# Changing a nanobody at the surface of a FeoA family protein

The surface this nanobody covers spans helical segments, neighboring strands and short loops of a FeoA family protein from Cellulomonas. Every structure and outcome here is computed, and none has been checked by experiment.

Target sequence: MDLSSVPTGAFARVLSVDLDEGPRVRLRELGVRPGGELRVTQRGAFGGLVVGVGADRFAVDASTAASIRVAPVVGPAAPAAGPTSPTGSPGGTP

Starting nanobody: QVQLVESGGGSVQAGGSLRLSCAASGYTSSIYAMGWFRQAPGKEREGVAALNIRRGRTYYADSVKGRFTVSLDNAKNTVYLQMNSLKPEDTALYYCAADPDKFFPAFVEEFIDYWGQGTQVTVSA

This is the structural model for those sequences.
């Protein structure tokens, strides 16, 4: 999923930042990099987002948000339900 | 220091058109996006349309898509809002805004540094 799809108030873990070097480097300086965790704190009128990384807050436009691939930050209950996967959710993918 | 001056507001009947202008002056080399917000009486200010100058991308609120067009005359540092097929619900005070964020100007109200004084648009039924 991309960052624009993360619900307000939710946390997400960054998978990739699919942007040109300038914006990508700037985002890395703000803590947005593969493996990093962020929170969507607010939404703007044009699909822009306010993002929290640690104590810092900043805004990103909608197309930038769409180019940041993320995984939702969820508890381990669903993906870890089946050791031997007796059919708990289809396998805990890594 | 950037100054924004709106013009082109006024009254029009439903179905009519208006063109708003916003001229930027001062340290305009630091502006990477410009756009429009509006506030109707008793409502929160909302984004209407925006243009990312560097990327040439435009953004519109769902309520105005297909009716409003934002454009830029880069030589004059002026952004325009062409408003067609106006409805009474478009009645509002329209504000020009400029976002100095170089890389991903989002037009989130909290992070906008530069605002115009507003120009009134009134649409009669």
């Amino acid at each position: 999923m991309d960052l624009s799809s993360v619900p307000t108030g939710a946390f997400a873990r960054v998978l990739s930042v699919d942007l040109d070097e300038g914006p990508r480097v700037r985002l890395r300086e703000l803590g947005v990099r593969p493996g990093g965790e962020l929170r969507v704190t607010q939404r703007g009128a044009f699909g822009g987002l306010v993002v929290g990384v640690g104590a810092d807050r900043f805004a990103v436009d909608a197309s930038t948000a769409a180019s940041i691939r993320v995984a939702p930050v969820v508890g381990p209950a669903a993906p870890a339900a089946g050791p031997t996967s007796p059919t708990g959710s289809p396998g805990g993918t890594p | 220091q950037v100054q924004l001056v709106e013009s082109g507001g006024g009254s029009v009947q439903a179905g009519g058109s208006l063109r708003l202008s916003c001229a930027a002056s001062g340290y305009t080399s630091s502006i990477y996006a410009m756009g429009w917000f509006r506030q109707a009486p008793g409502k929160e200010r909302e984004g209407v349309a925006a243009l990312n100058i560097r990327r040439g991308r435009t953004y519109y609120a769902d309520s105005v898509k297909g009716r409003f067009t934002v454009s830029l005359d880069n030589a004059k540092n002026t952004v325009y809002l062409q408003m067609n097929s106006l409805k009474p619900e478009d009645t509002a005070l329209y504000y020009c805004a400029a976002d100095p964020d170089k890389f991903f100007p989002a037009f989130v109200e909290e992070f906008i540094d530069y605002w115009g004084q507003g120009t009134q648009v009134t649409v009669s039924a």

Residues are numbered sequentially along each chain, not by an antibody numbering scheme. Each mutant is made from the best design so far, called the working design, and is compared with it. All changes are in the binder.

## Y59F and E110I

How do Y59F and E110I change binding to the target? They are predicted to erode it severely.

In the starting design, Y59 in CDR2 rests against target F46, and E110 in CDR3 forms a salt bridge with target R57. Phenylalanine keeps the ring but lacks the hydroxyl, while isoleucine cannot pair with a positive charge. Losing the salt bridge is a plausible cause, but the mutant has no reliable modelled pose and the two changes cannot be separated.

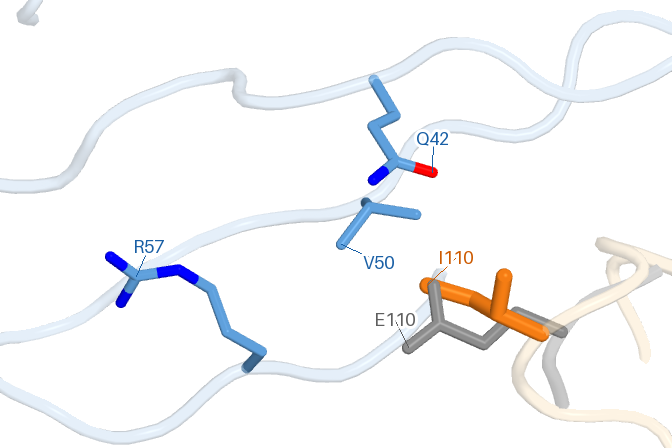
E110I is shown near target Q42, V50 and R57, with the old side chain in gray, the new one in orange and target residues in blue. These views use one predicted model apiece and draw its polar contacts as dashes; some don't hold up in repeat predictions, and the text doesn't count them.

## N52Y and R57T

Do N52Y and R57T improve recognition of the target? No, predicted recognition worsens.

Both lie in CDR2. Tyrosine reaches target D61, where N52 makes no lasting contact, but threonine gives up the hydrogen bond from binder R57 to target S63. In CDR3, F104 gains target P23 while losing L30 and its backbone hydrogen bond with D61, and binder V108 leaves target V50. The new ring may unsettle the neighboring loop, though neither change is tested alone.

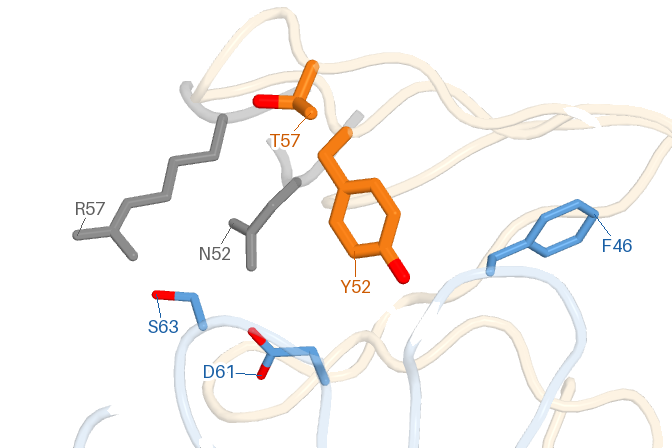
N52Y and R57T are shown with target F46, D61 and S63.

## Y59G and V108K

Do Y59G and V108K disrupt association with the target? Yes, the predicted disruption is severe.

Glycine removes the ring that lies against target F46. In CDR3, lysine puts a long, charged side chain where valine meets the nonpolar target residues V50 and A59. Either could be costly, and no dependable pose emerges to distinguish them.

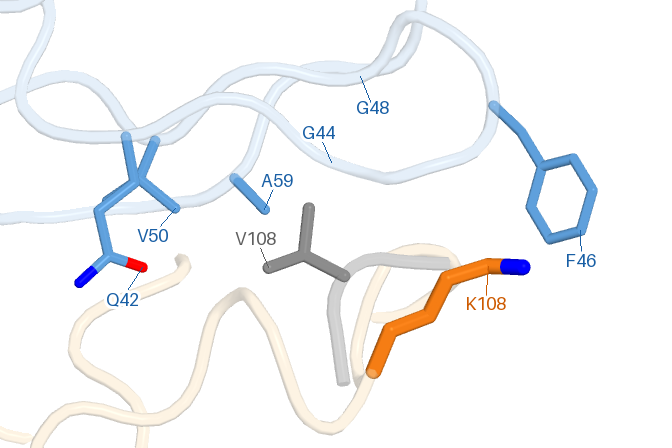
V108K is shown with target G44, F46, V50 and A59.

## F103I and F104L

Do F103I and F104L compromise binding relative to the working design? Yes, predicted binding falls a long way.

These adjacent CDR3 rings cover the target's helical surface. F103 lies on G22, P23 and R26, while F104 contacts R26, L27, L30, V60 and T64. Both replacements are hydrophobic but smaller and not flat. The mutant cannot be placed with confidence, which suggests that hydrophobicity alone is not enough at one or both positions.

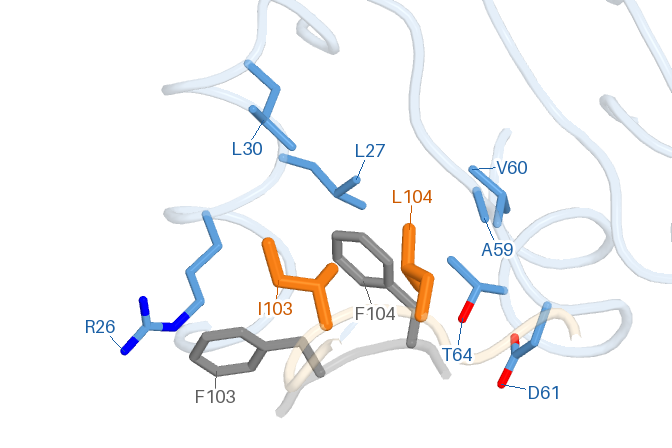
F103I and F104L are shown with target R26, L27, L30, V60 and T64.

## A50Y and F107V

Are A50Y and F107V bad news for binding? Yes, it is expected to suffer badly.

Binder A50 in CDR2 and F107 in CDR3 both touch target F46. The changes add a ring at the small position and remove one from the large position. Tyrosine may crowd F46, or valine may leave it poorly covered, but there is no trustworthy pose to check.

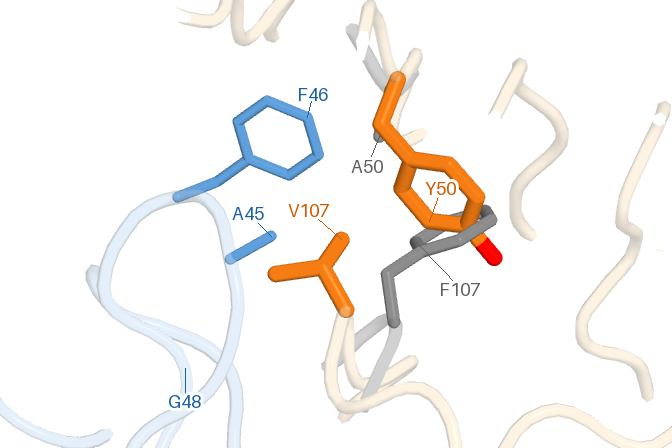
A50Y and F107V are shown with target A45, F46 and G48.

## P105N

Does P105N do anything to binding at all? Yes, it greatly weakens predicted binding.

Proline and asparagine both only graze target D61, so the difference appears in the neighbors. Binder F104 trades target L30 for P23, and binder A106 loses D61. Proline restricts the backbone, and this single change suggests that it holds CDR3 in a shape that seats those neighbors well.

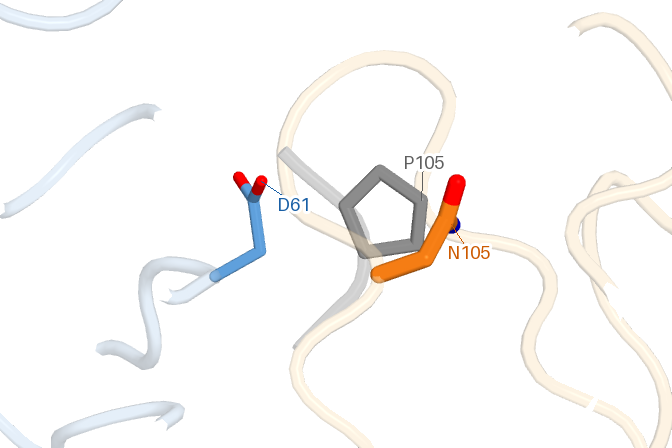
P105N is shown beside target D61.

## R57T and D99V

What do R57T and D99V do to binding? They boost it in the prediction, and this mutant becomes the working design.

Threonine again drops the hydrogen bond to target S63, and binder F104 again loses its backbone bond to D61. Position 99 in CDR3 has no lasting target contact as either aspartate or valine. Yet the binder gains along a target strand: framework F37 meets A45, F107 forms a backbone hydrogen bond with A45, and V108 reaches G44.

Removing the charge at 99 may let CDR3 settle differently. Since R57T also appears in a mutant that fares worse, D99V is a tempting explanation, but it is never tested alone.

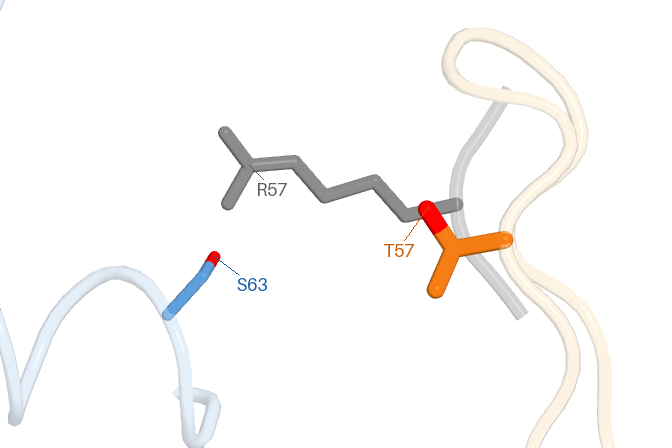
R57T is shown near target S63.

## Y59M and F103Y

Do Y59M and F103Y give better recognition of the target? Yes, modelled recognition improves, and both changes join the working design.

Methionine keeps the contact with target F46, so position 59 need not be aromatic. Tyrosine at 103 keeps the ring on target G22, P23 and R26 and adds a hydroxyl. The partners are unchanged, so the contacts do not explain the gain or show which change supplies it.

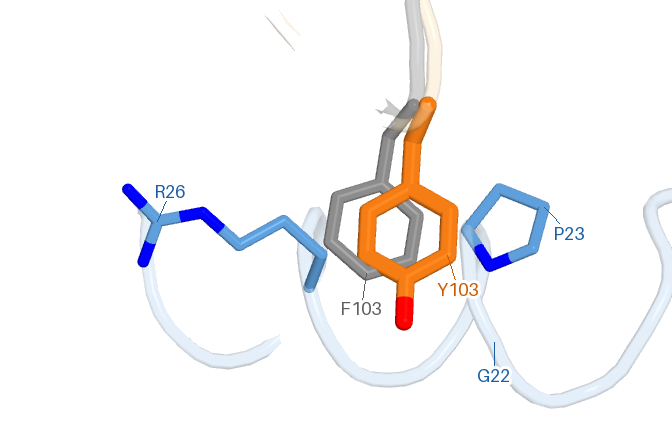
F103Y is shown with target G22, P23 and R26.

## R55E and F111W

Do R55E and F111W disrupt the binder's association with the target? Yes, the computed association is much poorer.

R55 in CDR2, which starts out hydrogen bonded to target S63, only brushes it in the working design, and glutamate makes no lasting contact. In CDR3, tryptophan keeps all of F111's target partners: V50, R57, F58 and A59. However, binder E110 loses its salt bridge and Y103 comes away from target G22 and P23. The larger ring may shift the loop, although the charge reversal at 55 could also contribute.

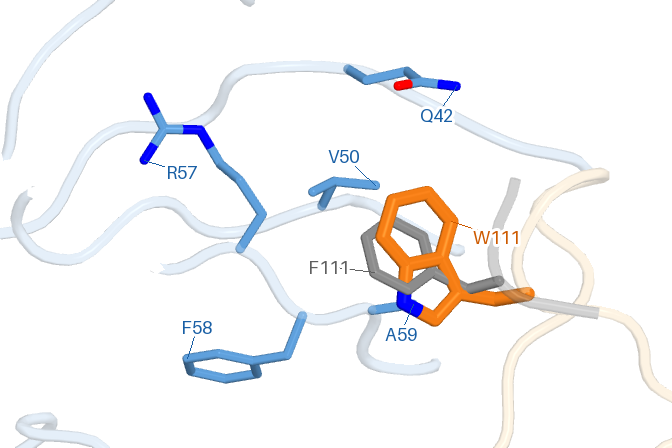
F111W is shown with target V50, R57, F58 and A59.

## R55S and Y103G

Is binding compromised by R55S and Y103G? Yes, and the predicted loss is large.

Serine gives up a marginal contact with target S63. Glycine gives up all the packing on target G22, P23 and R26 and makes the backbone more flexible. Binder F111 also loses target R57. The missing ring seems the likelier cause, but the pairing leaves that open.

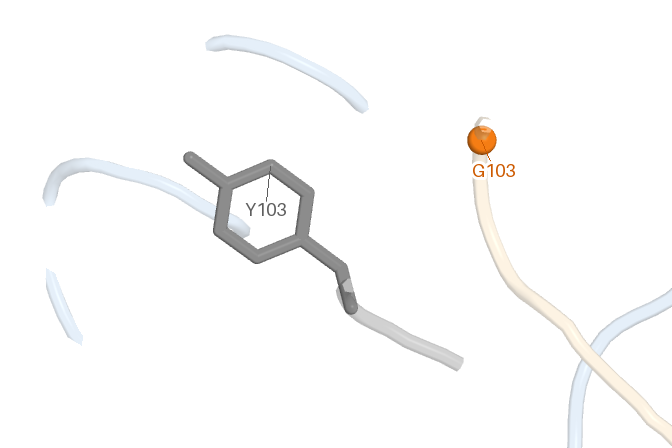
Y103G is shown with the old binder laid onto the new pose and no target residue close enough to draw.

## Y103K

Is Y103K bad news for binding? Yes, predicted binding suffers heavily.

Lysine leaves target G22 and P23 and scarcely reaches R26. Binder F104 loses target T64, and F111 loses target R57. This change stands alone, so it gives direct evidence that position 103 matters. A flat ring can lie against proline and arginine, whereas lysine offers a narrow surface and may be repelled by R26.

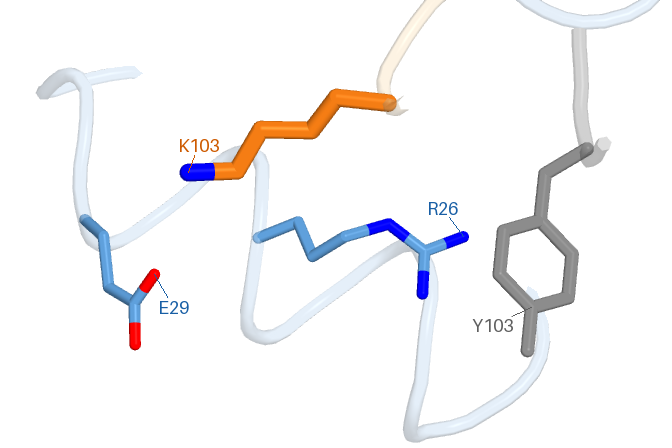
Y103K is shown near target R26 and E29, with the old binder laid onto the new pose.

## P100T

Does P100T have any effect on binding? Yes, it strengthens predicted binding and is carried into the working design.

Neither residue at this CDR3 position makes lasting contact with the target, and no contact is gained or lost elsewhere. The contacts therefore offer no explanation. Threonine may give the backbone useful freedom here, in contrast to the loss of proline at 105.

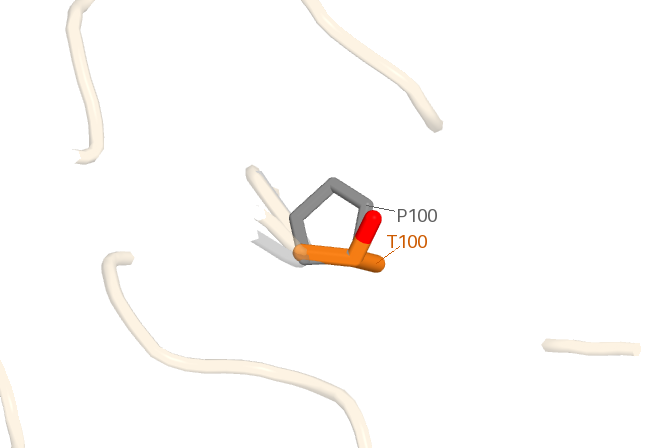
P100T is shown with no target residue close enough to draw.

## Y103L and F104Y

How do Y103L and F104Y affect binding? They are predicted to erode it sharply.

Leucine at 103 keeps only target R26. Tyrosine at 104 gains a hydrogen bond to the backbone of target P23 and retains L27, V60 and T64, but loses R26 and L30. Its hydroxyl may pull the ring out of a largely nonpolar seat. Whichever change matters more, the new bond does not appear to repay the lost packing.

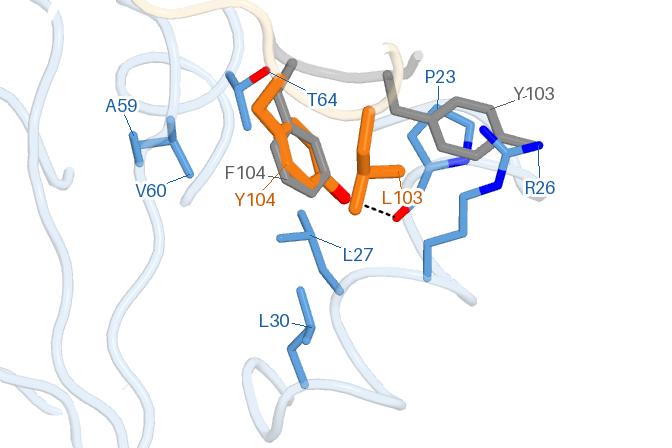
Y103L and F104Y are shown with target P23, R26, L27, L30, V60 and T64.

## A50S and F104I

Do A50S and F104I improve recognition? No, it is expected to be far worse.

Serine still touches target F46, though it brings a polar group to a nonpolar contact. Isoleucine keeps target R26, L27 and T64 but loses L30 and V60, probably because it is too short to fill the site. Binder D101 gains a salt bridge with target R26, which does not rescue the pair.

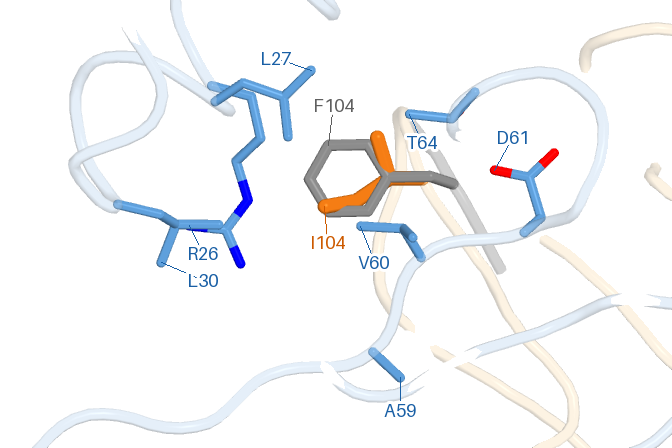
F104I is shown with target R26, L27, L30, V60 and T64.

## F111N

Does F111N disrupt association with the target? Yes, predicted association deteriorates drastically.

F111 spreads across target V50, R57, F58 and A59. Asparagine is smaller and polar, and this one change leaves the binder without a credible pose. The ring most likely anchors CDR3 on the target's strands.

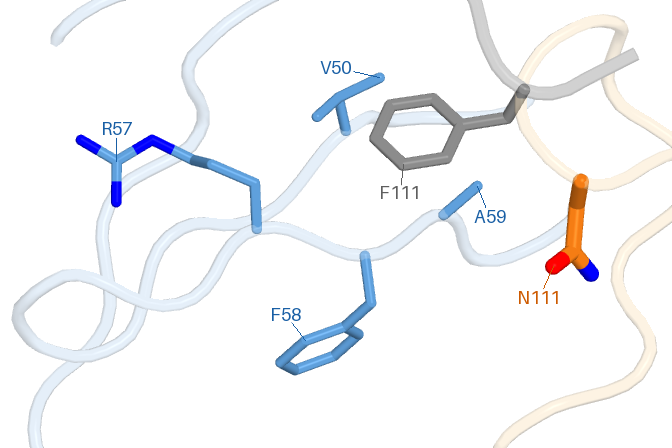
F111N is shown with target V50, R57, F58 and A59.

## A106L and F107Q

Do A106L and F107Q compromise binding relative to the working design? Yes, by a wide predicted margin.

A106 in CDR3 sits against target A59, V60 and D61, where leucine may not fit. Glutamine could in principle keep F107's backbone bond with target A45, but it lacks the ring that meets F46. The pose is too uncertain to test either explanation.

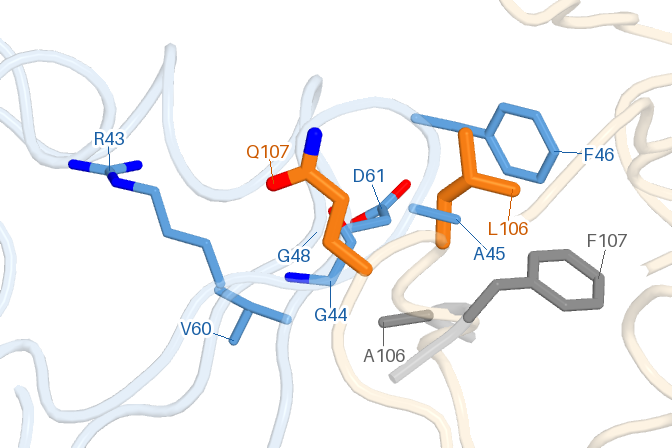
A106L and F107Q are shown with target A45, F46, V60 and D61, with the mutant laid onto the earlier design's pose.

## What this target wants from a binder

The best design carries R57T, Y59M, D99V, P100T and F103Y. It is predicted to bind far better than the start, with a confidently modelled interface.

Final nanobody: QVQLVESGGGSVQAGGSLRLSCAASGYTSSIYAMGWFRQAPGKEREGVAALNIRRGTTMYADSVKGRFTVSLDNAKNTVYLQMNSLKPEDTALYYCAAVTDKYFPAFVEEFIDYWGQGTQVTVSA

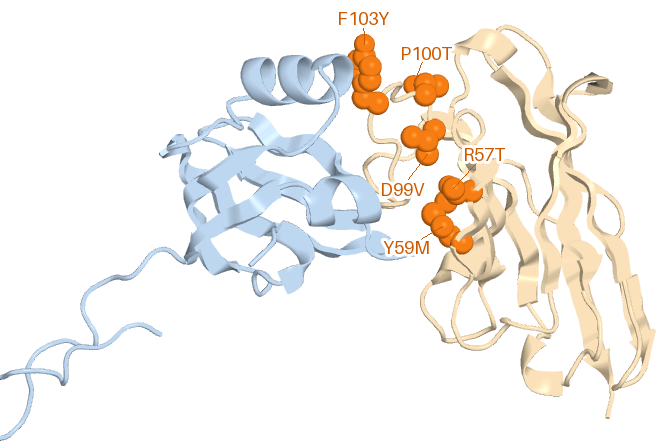
The whole final complex is shown with the target in pale blue, the binder in pale orange and the side chains that differ from the start as orange spheres.

The predictions favor an interface carried mainly by CDR3. On the target's helical surface, they favor tyrosine or phenylalanine at binder 103 against G22, P23 and R26, and phenylalanine at 104 against L27, L30 and V60. Proline at 105 appears to support this arrangement, followed by a small alanine at 106.

Along the strands, they favor nonpolar V108 and F111 over target V50 and A59, with E110 paired to target R57. Target F46 is covered by binder A50, M59 and F107, while framework F37 and the backbone of F107 meet target A45. Away from direct contact, threonine is preferred to proline at 100, and T57 and V99 are favored together.

The clearest things to avoid, each tested alone, are lysine at 103 and asparagine at 105 or 111. Paired changes also caution against replacing F104 or F107, enlarging A106 or F111, putting a charge at 108 and removing the charge at 110. In these predictions, a new hydrogen bond or salt bridge does not make up for lost aromatic packing.